# Designing a nanobody against a helix-turn-helix protein

Our target is a helix-turn-helix domain-containing protein from Actinomycetota, possibly just one domain of it.

Target sequence: MGSESKKLVDAKYVMATLGVSRATAYRIIRELNRELRRNGIRTIDGRVDRDYLLTTYFAPRNMSGKEDVDDGR

Starting nanobody, numbered sequentially along the chain: QVQLVESGGGLVQAGGSLRLSCAASGSTSSINIMGWYRQAPGKERELVAAILIGDGETYYADSVKGRFTISRDNAKNTVYLQMNSLKPEDTAVYYCAALLRGEFSAYWGQGTQVTVSS

Here is the predicted structure of the unmutated complex.
Amino acid sequence: MGSESKKLVDAKYVMATLGVSRATAYRIIRELNRELRRNGIRTIDGRVDRDYLLTTYFAPRNMSGKEDVDDGR
Amino acid sequence: QVQLVESGGGLVQAGGSLRLSCAASGSTSSINIMGWYRQAPGKERELVAAILIGDGETYYADSVKGRFTISRDNAKNTVYLQMNSLKPEDTAVYYCAALLRGEFSAYWGQGTQVTVSS
């Protein structure tokens, strides 16, 4: 069994990775953590699992598990 | 706006090595992160490795740490995945991905097949 490399990242990391404002970075962290908590995963305010952040933004929008429309979101 | 072309896949025996390349073209100045995914038949896509363009920070899946290395050619908007000590479980289609600054979904290449025989 290989060890998993779990790393929590902060708003500064999100700003650099996605090219968004600090306010937007905190909103994204909150939204992703809400999704993780919905799935039973414990979270820490102001930080988010790095791998979840990365895989969310390298995937099609439908990877959130819900069919979405591009026209208004 | 961005095209990604993968190369370097193929058939190799276990313990062998391959080097994948991904060349980006188009609106490449906005690329903020590049990386590699893989997908084996019947499995979900797995993020294998990524590199942040600005500071060069790298990430690896646990299953490939110590065996795979992602790197970037600063002059050419090209990333490489050096794959050493290959195992049959590394068999998959490998996709290059790039995320542009301010966007929330990545561009993907068409993929390159890597097959590791025992």

Every structure and every effect on binding here is a computer prediction, and none is measured.

## The binder's CDR1 and CDR3 loops

We begin with Ser105Gly in CDR3. The starting design has no reliable placement on the target, so we cannot say what the serine touches. Engineered into that design, the substitution is predicted to leave binding about the same. The placement stays uncertain, and the starting design remains our incumbent, the best so far.

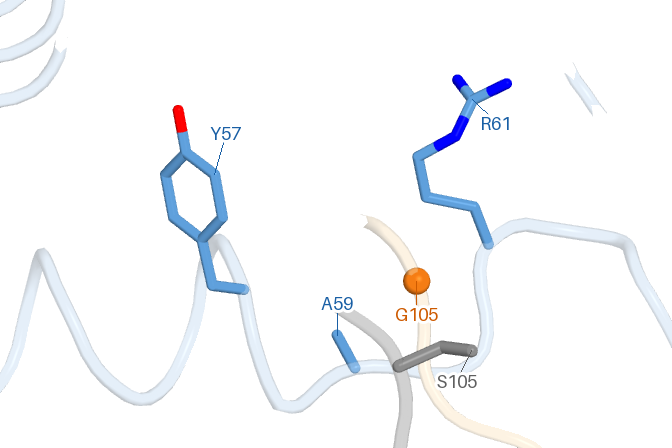
Ser105Gly near target Tyr57, Ala59 and Arg61, with the old side chain in gray, the new one in orange and target residues in blue. Here and below, any dashes link polar atoms that lie close in one sampled model; some don't hold up in repeat predictions, and the text doesn't count them.

Trial 2 is Ile33Leu in CDR1, where the old contacts are likewise unknown. For this binder, the predicted association is favored over the incumbent. A definite pose emerges, with Leu33 against target Phe58. Leucine branches farther from the backbone than isoleucine, which may fit the ring better. We carry Leu33 forward.

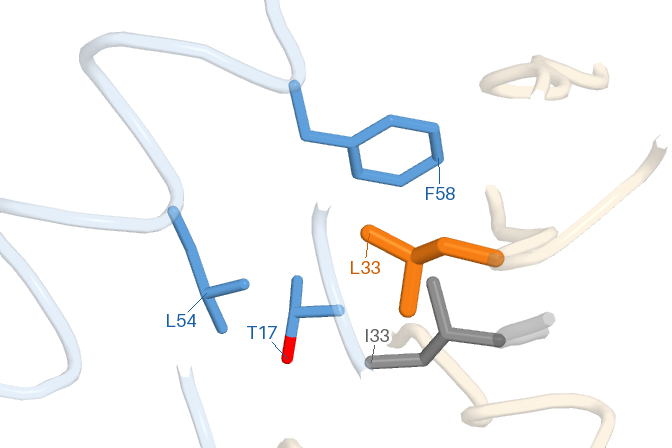
Ile33Leu with target Thr17, Leu54 and Phe58.

Now consider Leu33Gln, Gly102Lys and Ala106Gly together. Binder Leu33 and Ala106 both touch target Phe58, while the backbones of binder Gly102 and Ala106 hydrogen-bond to the target's, the former at Leu18 and the latter at Ala59 and Arg61. Predicted affinity is sharply lowered, and the pose becomes uncertain. Losing nonpolar contact around the phenylalanine is a plausible cause, but we cannot separate the substitutions.

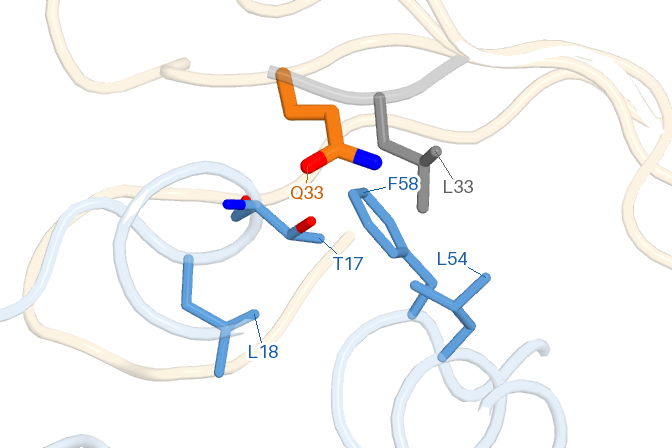
Leu33Gln with target Thr17, Leu18, Leu54 and Phe58.

Trial 4, Phe104Lys, replaces a CDR3 ring that rests on target Leu18, Val20 and Tyr57. Engineered into the incumbent, it roughly preserves predicted binding. The lysine only grazes target Tyr57, Glu67, Asp68 and Val69. Perhaps the nearby acidic residues make up for the lost hydrophobic contact. The incumbent stays.

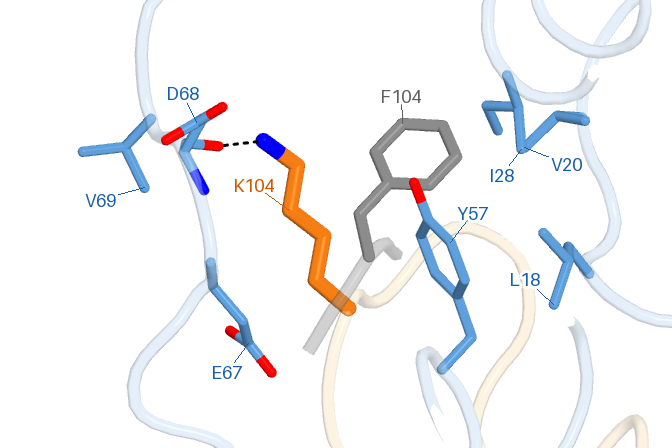
Phe104Lys with target Leu18, Val20, Tyr57, Glu67 and Asp68.

Next is Leu99Phe, at a CDR3 leucine lying against target Phe58. For this binder, the computed association is strongly disfavored relative to the incumbent. No clear pose survives. Aromatic rings often pair well, but this space may be too tight for a larger, stiffer side chain.

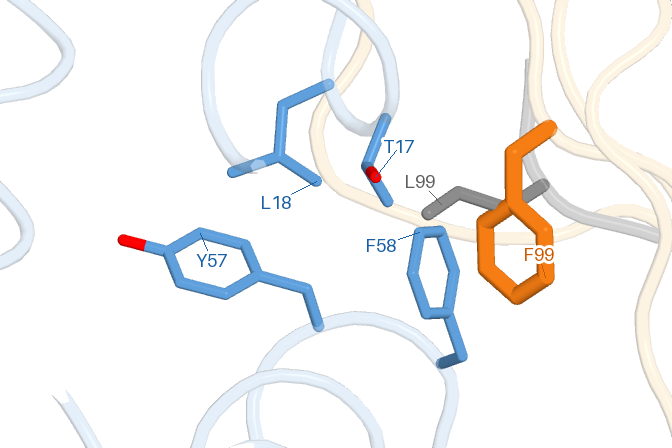
Leu99Phe with target Thr17, Leu18, Tyr57 and Phe58.

## CDR2 and the far end of CDR3

Trial 6 combines Leu52Thr in CDR2 with Gly102Ile and Phe104Gly. Binder Leu52 touches target Thr17, Gly102 bonds to the backbone of target Leu18, and Phe104 covers target Leu18, Val20 and Tyr57. Relative to the incumbent, predicted affinity is lowered, and the binder has no dependable placement. Moving a glycine within CDR3 could reshape the loop, though any of the substitutions might be responsible.

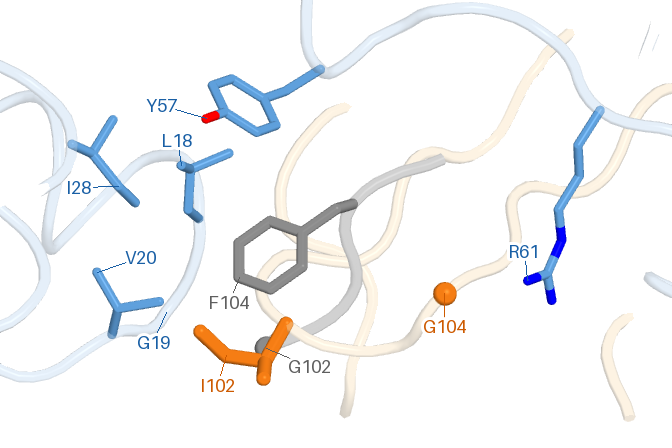
Phe104Gly and Gly102Ile, overlaid on the earlier design's pose, with target Leu18, Gly19, Val20 and Tyr57.

With Ala106Pro we return to the alanine that meets target Phe58 and bonds to the backbone of target Ala59 and Arg61. Engineered into the incumbent, proline is predicted to preserve binding. It nestles against target Phe58 and Ala59, but the backbone bonds go, as expected in part for a residue with no amide hydrogen. Target Arg61 also loses its salt bridge to binder Glu103 and its contact with binder Tyr107. The ring's fit and rigidity may compensate. We keep alanine.

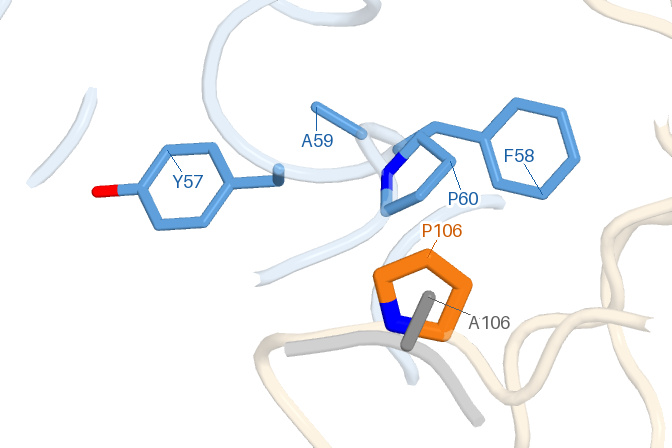
Ala106Pro with target Tyr57, Phe58, Ala59 and Pro60.

Trial 8, Ala106Glu, starts from those same alanine contacts. For this binder, the modelled association is disfavored, and the pose is unresolved. Since proline is tolerated, the likely difficulty is a longer, charged side chain beside target Phe58.

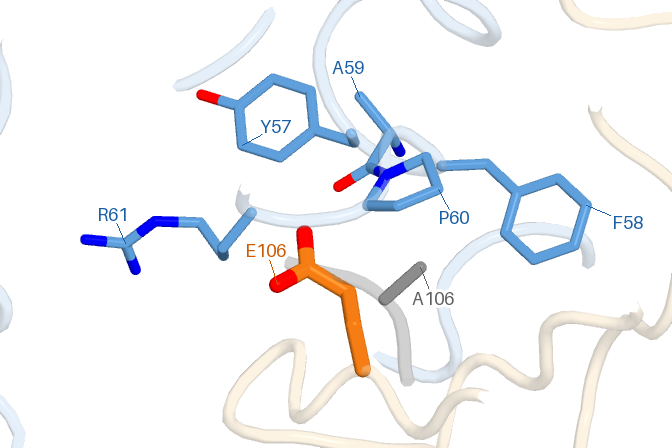
Ala106Glu with target Phe58, Ala59, Pro60 and Arg61.

Consider Tyr59Ala in CDR2, where the binder's tyrosine lies against target Asp51 and Leu54. Relative to the incumbent, predicted affinity is lowered. The binder no longer settles in a clear position, probably because a methyl group cannot cover the helical surface that the ring does.

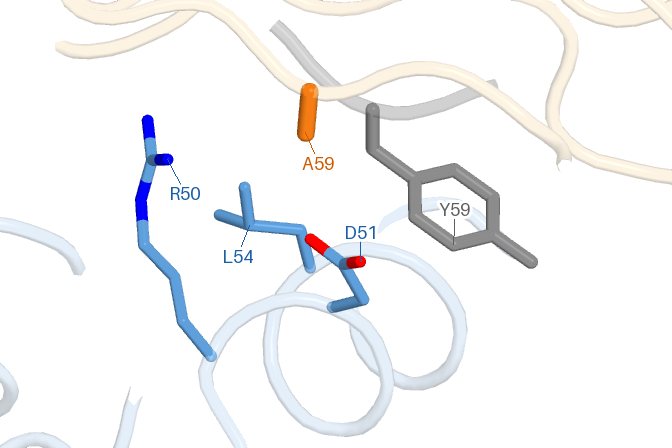
Tyr59Ala with target Arg50, Asp51 and Leu54.

Trial 10 brings together Asp55Asn, Phe104Lys and Ser105Gly. Binder Asp55, in CDR2, has no lasting target contact. Phe104 rests on target Leu18, Val20 and Tyr57, and Ser105 touches and hydrogen-bonds to target Arg61. Engineered into the incumbent, the set is predicted to tighten binding.

Asn55 still makes no regular contact. Lys104 lies along target Tyr57, while the backbone of Gly105 bonds to that tyrosine's backbone and to target Arg61. Glycine may let the loop draw closer. Each CDR3 substitution was neutral alone, although glycine was tested before a pose existed, so they may cooperate, or Asn55 may contribute. All three go forward.

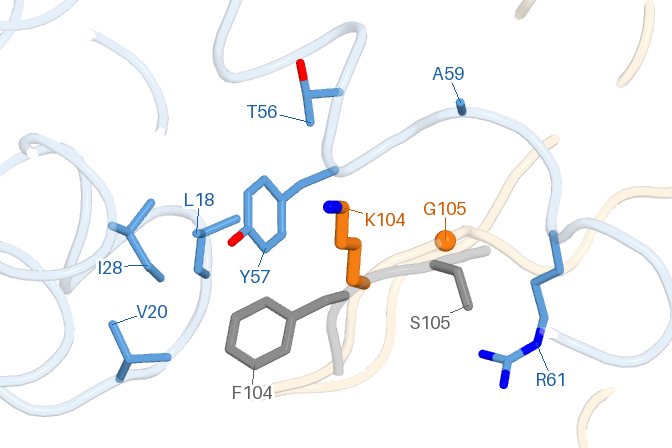
Phe104Lys and Ser105Gly with target Leu18, Val20, Tyr57 and Arg61.

Trial 11 is the reversal Lys104Phe, removing the lysine that lies along target Tyr57. For this binder, the predicted association is strongly disfavored relative to the incumbent. The ring reaches target Ile28 and Tyr57 and its backbone bonds to target Arg61, but that arginine loses binder Glu103 and Tyr107. Proline at binder position 106 shed the same contacts harmlessly, so they are an incomplete explanation. Lysine evidently matters in this background, though it made little difference earlier.

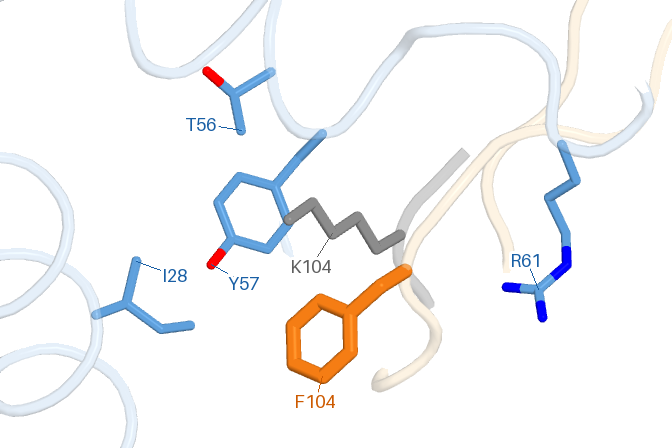
Lys104Phe with target Ile28, Thr56, Tyr57 and Arg61.

Now take Met34Phe, Glu103Gln and Ala106Phe. Binder Met34, in CDR1, just brushes target Phe58, and Glu103 forms the salt bridge to target Arg61. Ala106 has its contact with target Phe58 and its backbone bonds. Predicted affinity is greatly lowered, and no trustworthy pose remains. Crowding by the new rings and loss of the charge pair are both possible causes, which this trial cannot tell apart.

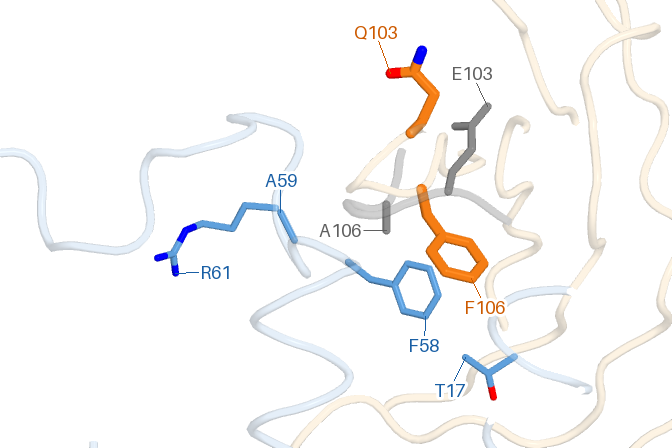
Ala106Phe and Glu103Gln with target Thr17, Phe58, Ala59 and Arg61.

Trial 13 is Tyr59Gly, at the binder tyrosine that now spans target Arg50, Asp51 and Leu54. Engineered into the incumbent, it loosens predicted binding substantially and leaves the placement in doubt. As with alanine, the missing ring is the likely reason, and glycine may also make the strand more flexible.

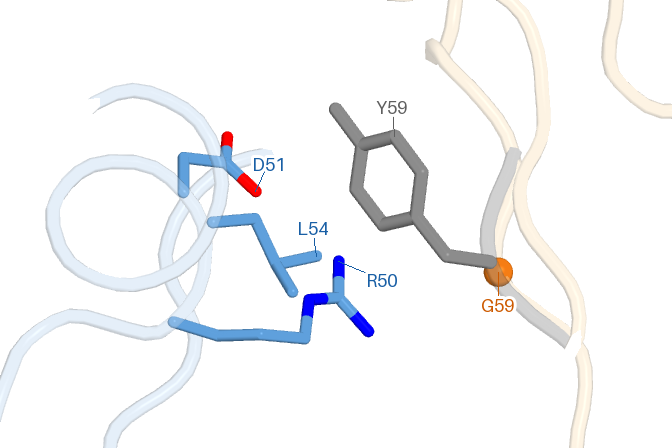
Tyr59Gly, overlaid on the earlier design's pose, with target Arg50, Asp51 and Leu54.

Gly105Met alters the CDR3 residue whose backbone bonds to target Tyr57 and Arg61. For this binder, the computed association is heavily disfavored. Methionine leans on target Arg61, but those hydrogen bonds disappear. So do the contact of binder Tyr107 with that arginine and the bond from binder Asn32 to the backbone of target Thr17. A long side chain here probably holds the loop away from the target.

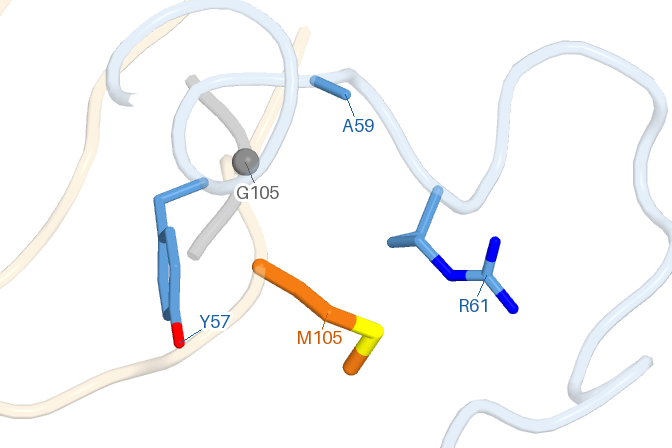
Gly105Met with target Tyr57, Ala59 and Arg61.

## CDR2 and the target's helices

Consider Leu52Thr, this time alone. The binder's leucine sits against target Ala16 and Thr17. Relative to the incumbent, predicted affinity is raised. Threonine touches those residues only lightly, but binder Leu33 gains contact with target Thr17, suggesting that the shorter side chain lets CDR1 settle in. We carry Thr52 forward. It was also part of the unfavorable trial 6, a reminder that a combination says little about each member.

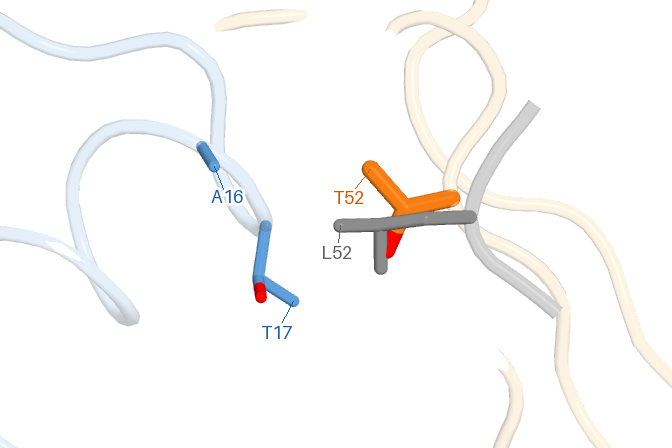
Leu52Thr with target Ala16 and Thr17.

Trial 16, Thr52Ser, trims a methyl group from the threonine that skims target Ala16 and Thr17. Engineered into the incumbent, it is predicted to loosen binding. Serine keeps only a faint contact with target Ala16. The site seems to prefer an intermediate size, with threonine's branch filling a little space or steadying the strand.

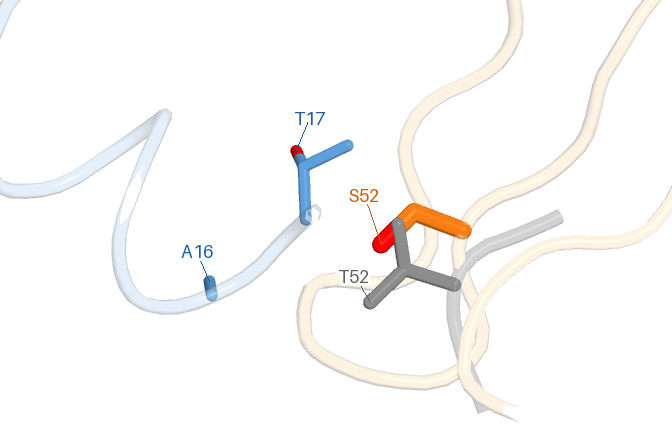
Thr52Ser with target Ala16 and Thr17.

Next come Tyr59Arg, Leu99Phe and Arg101Met together. Binder Tyr59 covers target Arg50 and Leu54, Leu99 meets target Tyr57 and Phe58, and Arg101 touches target Gly19. For this binder, the predicted association is strongly disfavored, with no well-defined pose. Leu99Phe was damaging alone and could suffice. The new arginine might also be repelled by target Arg50, but neither it nor the methionine is tested separately.

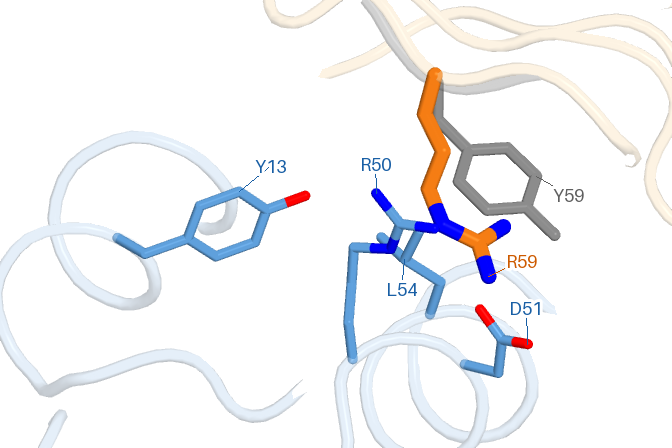
Tyr59Arg, overlaid on the earlier design's pose, with target Tyr13, Arg50, Asp51 and Leu54.

Consider Tyr59Ile, again at the binder ring covering target Arg50 and Leu54. Relative to the incumbent, predicted affinity is much lowered. Isoleucine keeps the contact with target Leu54 but misses Arg50, and the binder's framework Leu47 loses hold of target Leu54. Hydrophobicity alone appears insufficient, and the tyrosine's flat shape and reach probably count.

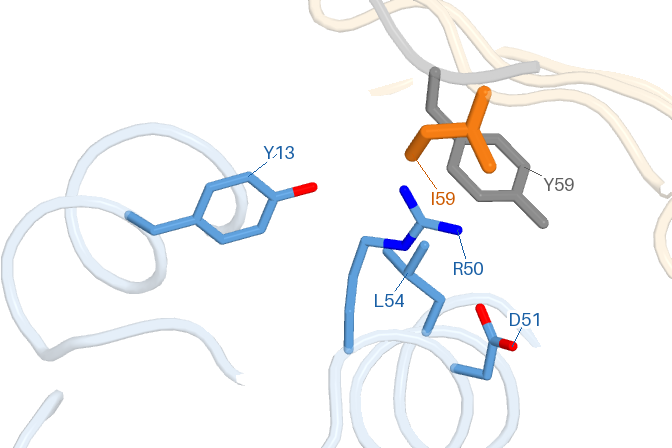
Tyr59Ile with target Tyr13, Arg50, Asp51 and Leu54.

## The whole interface

The best design overall comes from trial 15 and carries Ile33Leu, Leu52Thr, Asp55Asn, Phe104Lys and Ser105Gly. It is predicted to bind far better than the starting nanobody, although its modelled interface is only moderately certain.

Final sequence: QVQLVESGGGLVQAGGSLRLSCAASGSTSSINLMGWYRQAPGKERELVAAITIGNGETYYADSVKGRFTISRDNAKNTVYLQMNSLKPEDTAVYYCAALLRGEKGAYWGQGTQVTVSS

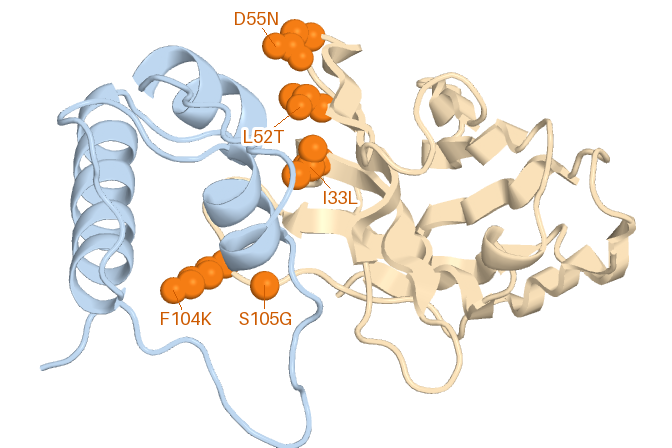
The final complex, with the target in pale blue, the binder in pale orange and the side chains that differ from the start as orange spheres.

So what does this target want? The predictions favor a close, largely nonpolar fit around target Phe58. The binder supplies it with leucines at 33 and 99 and a compact residue at 106, where alanine and proline both serve. Binder Tyr37, Leu47, Ala50 and Ala97 complete the surround, though they were never varied.

Along target Tyr57 to Arg61, the predictions favor a CDR3 that approaches backbone to backbone, with Gly105 paired with Lys104, which touches target Tyr57 and Asp68. Binder Glu103 bridges to target Arg61, and binder Gly102 bonds to target Leu18, but neither was tested alone, nor was Asn55.

In CDR2, they favor tyrosine at binder position 59, across target Arg50 and Leu54, and threonine at 52, beside target Ala16 and Thr17, whose backbone binder Asn32 engages.

On the binder, they argue against phenylalanine at 99, glutamate at 106, a long side chain such as methionine at 105, serine at 52, small or aliphatic replacements for Tyr59, and restoring Phe104 once Asn55 and Gly105 are in place.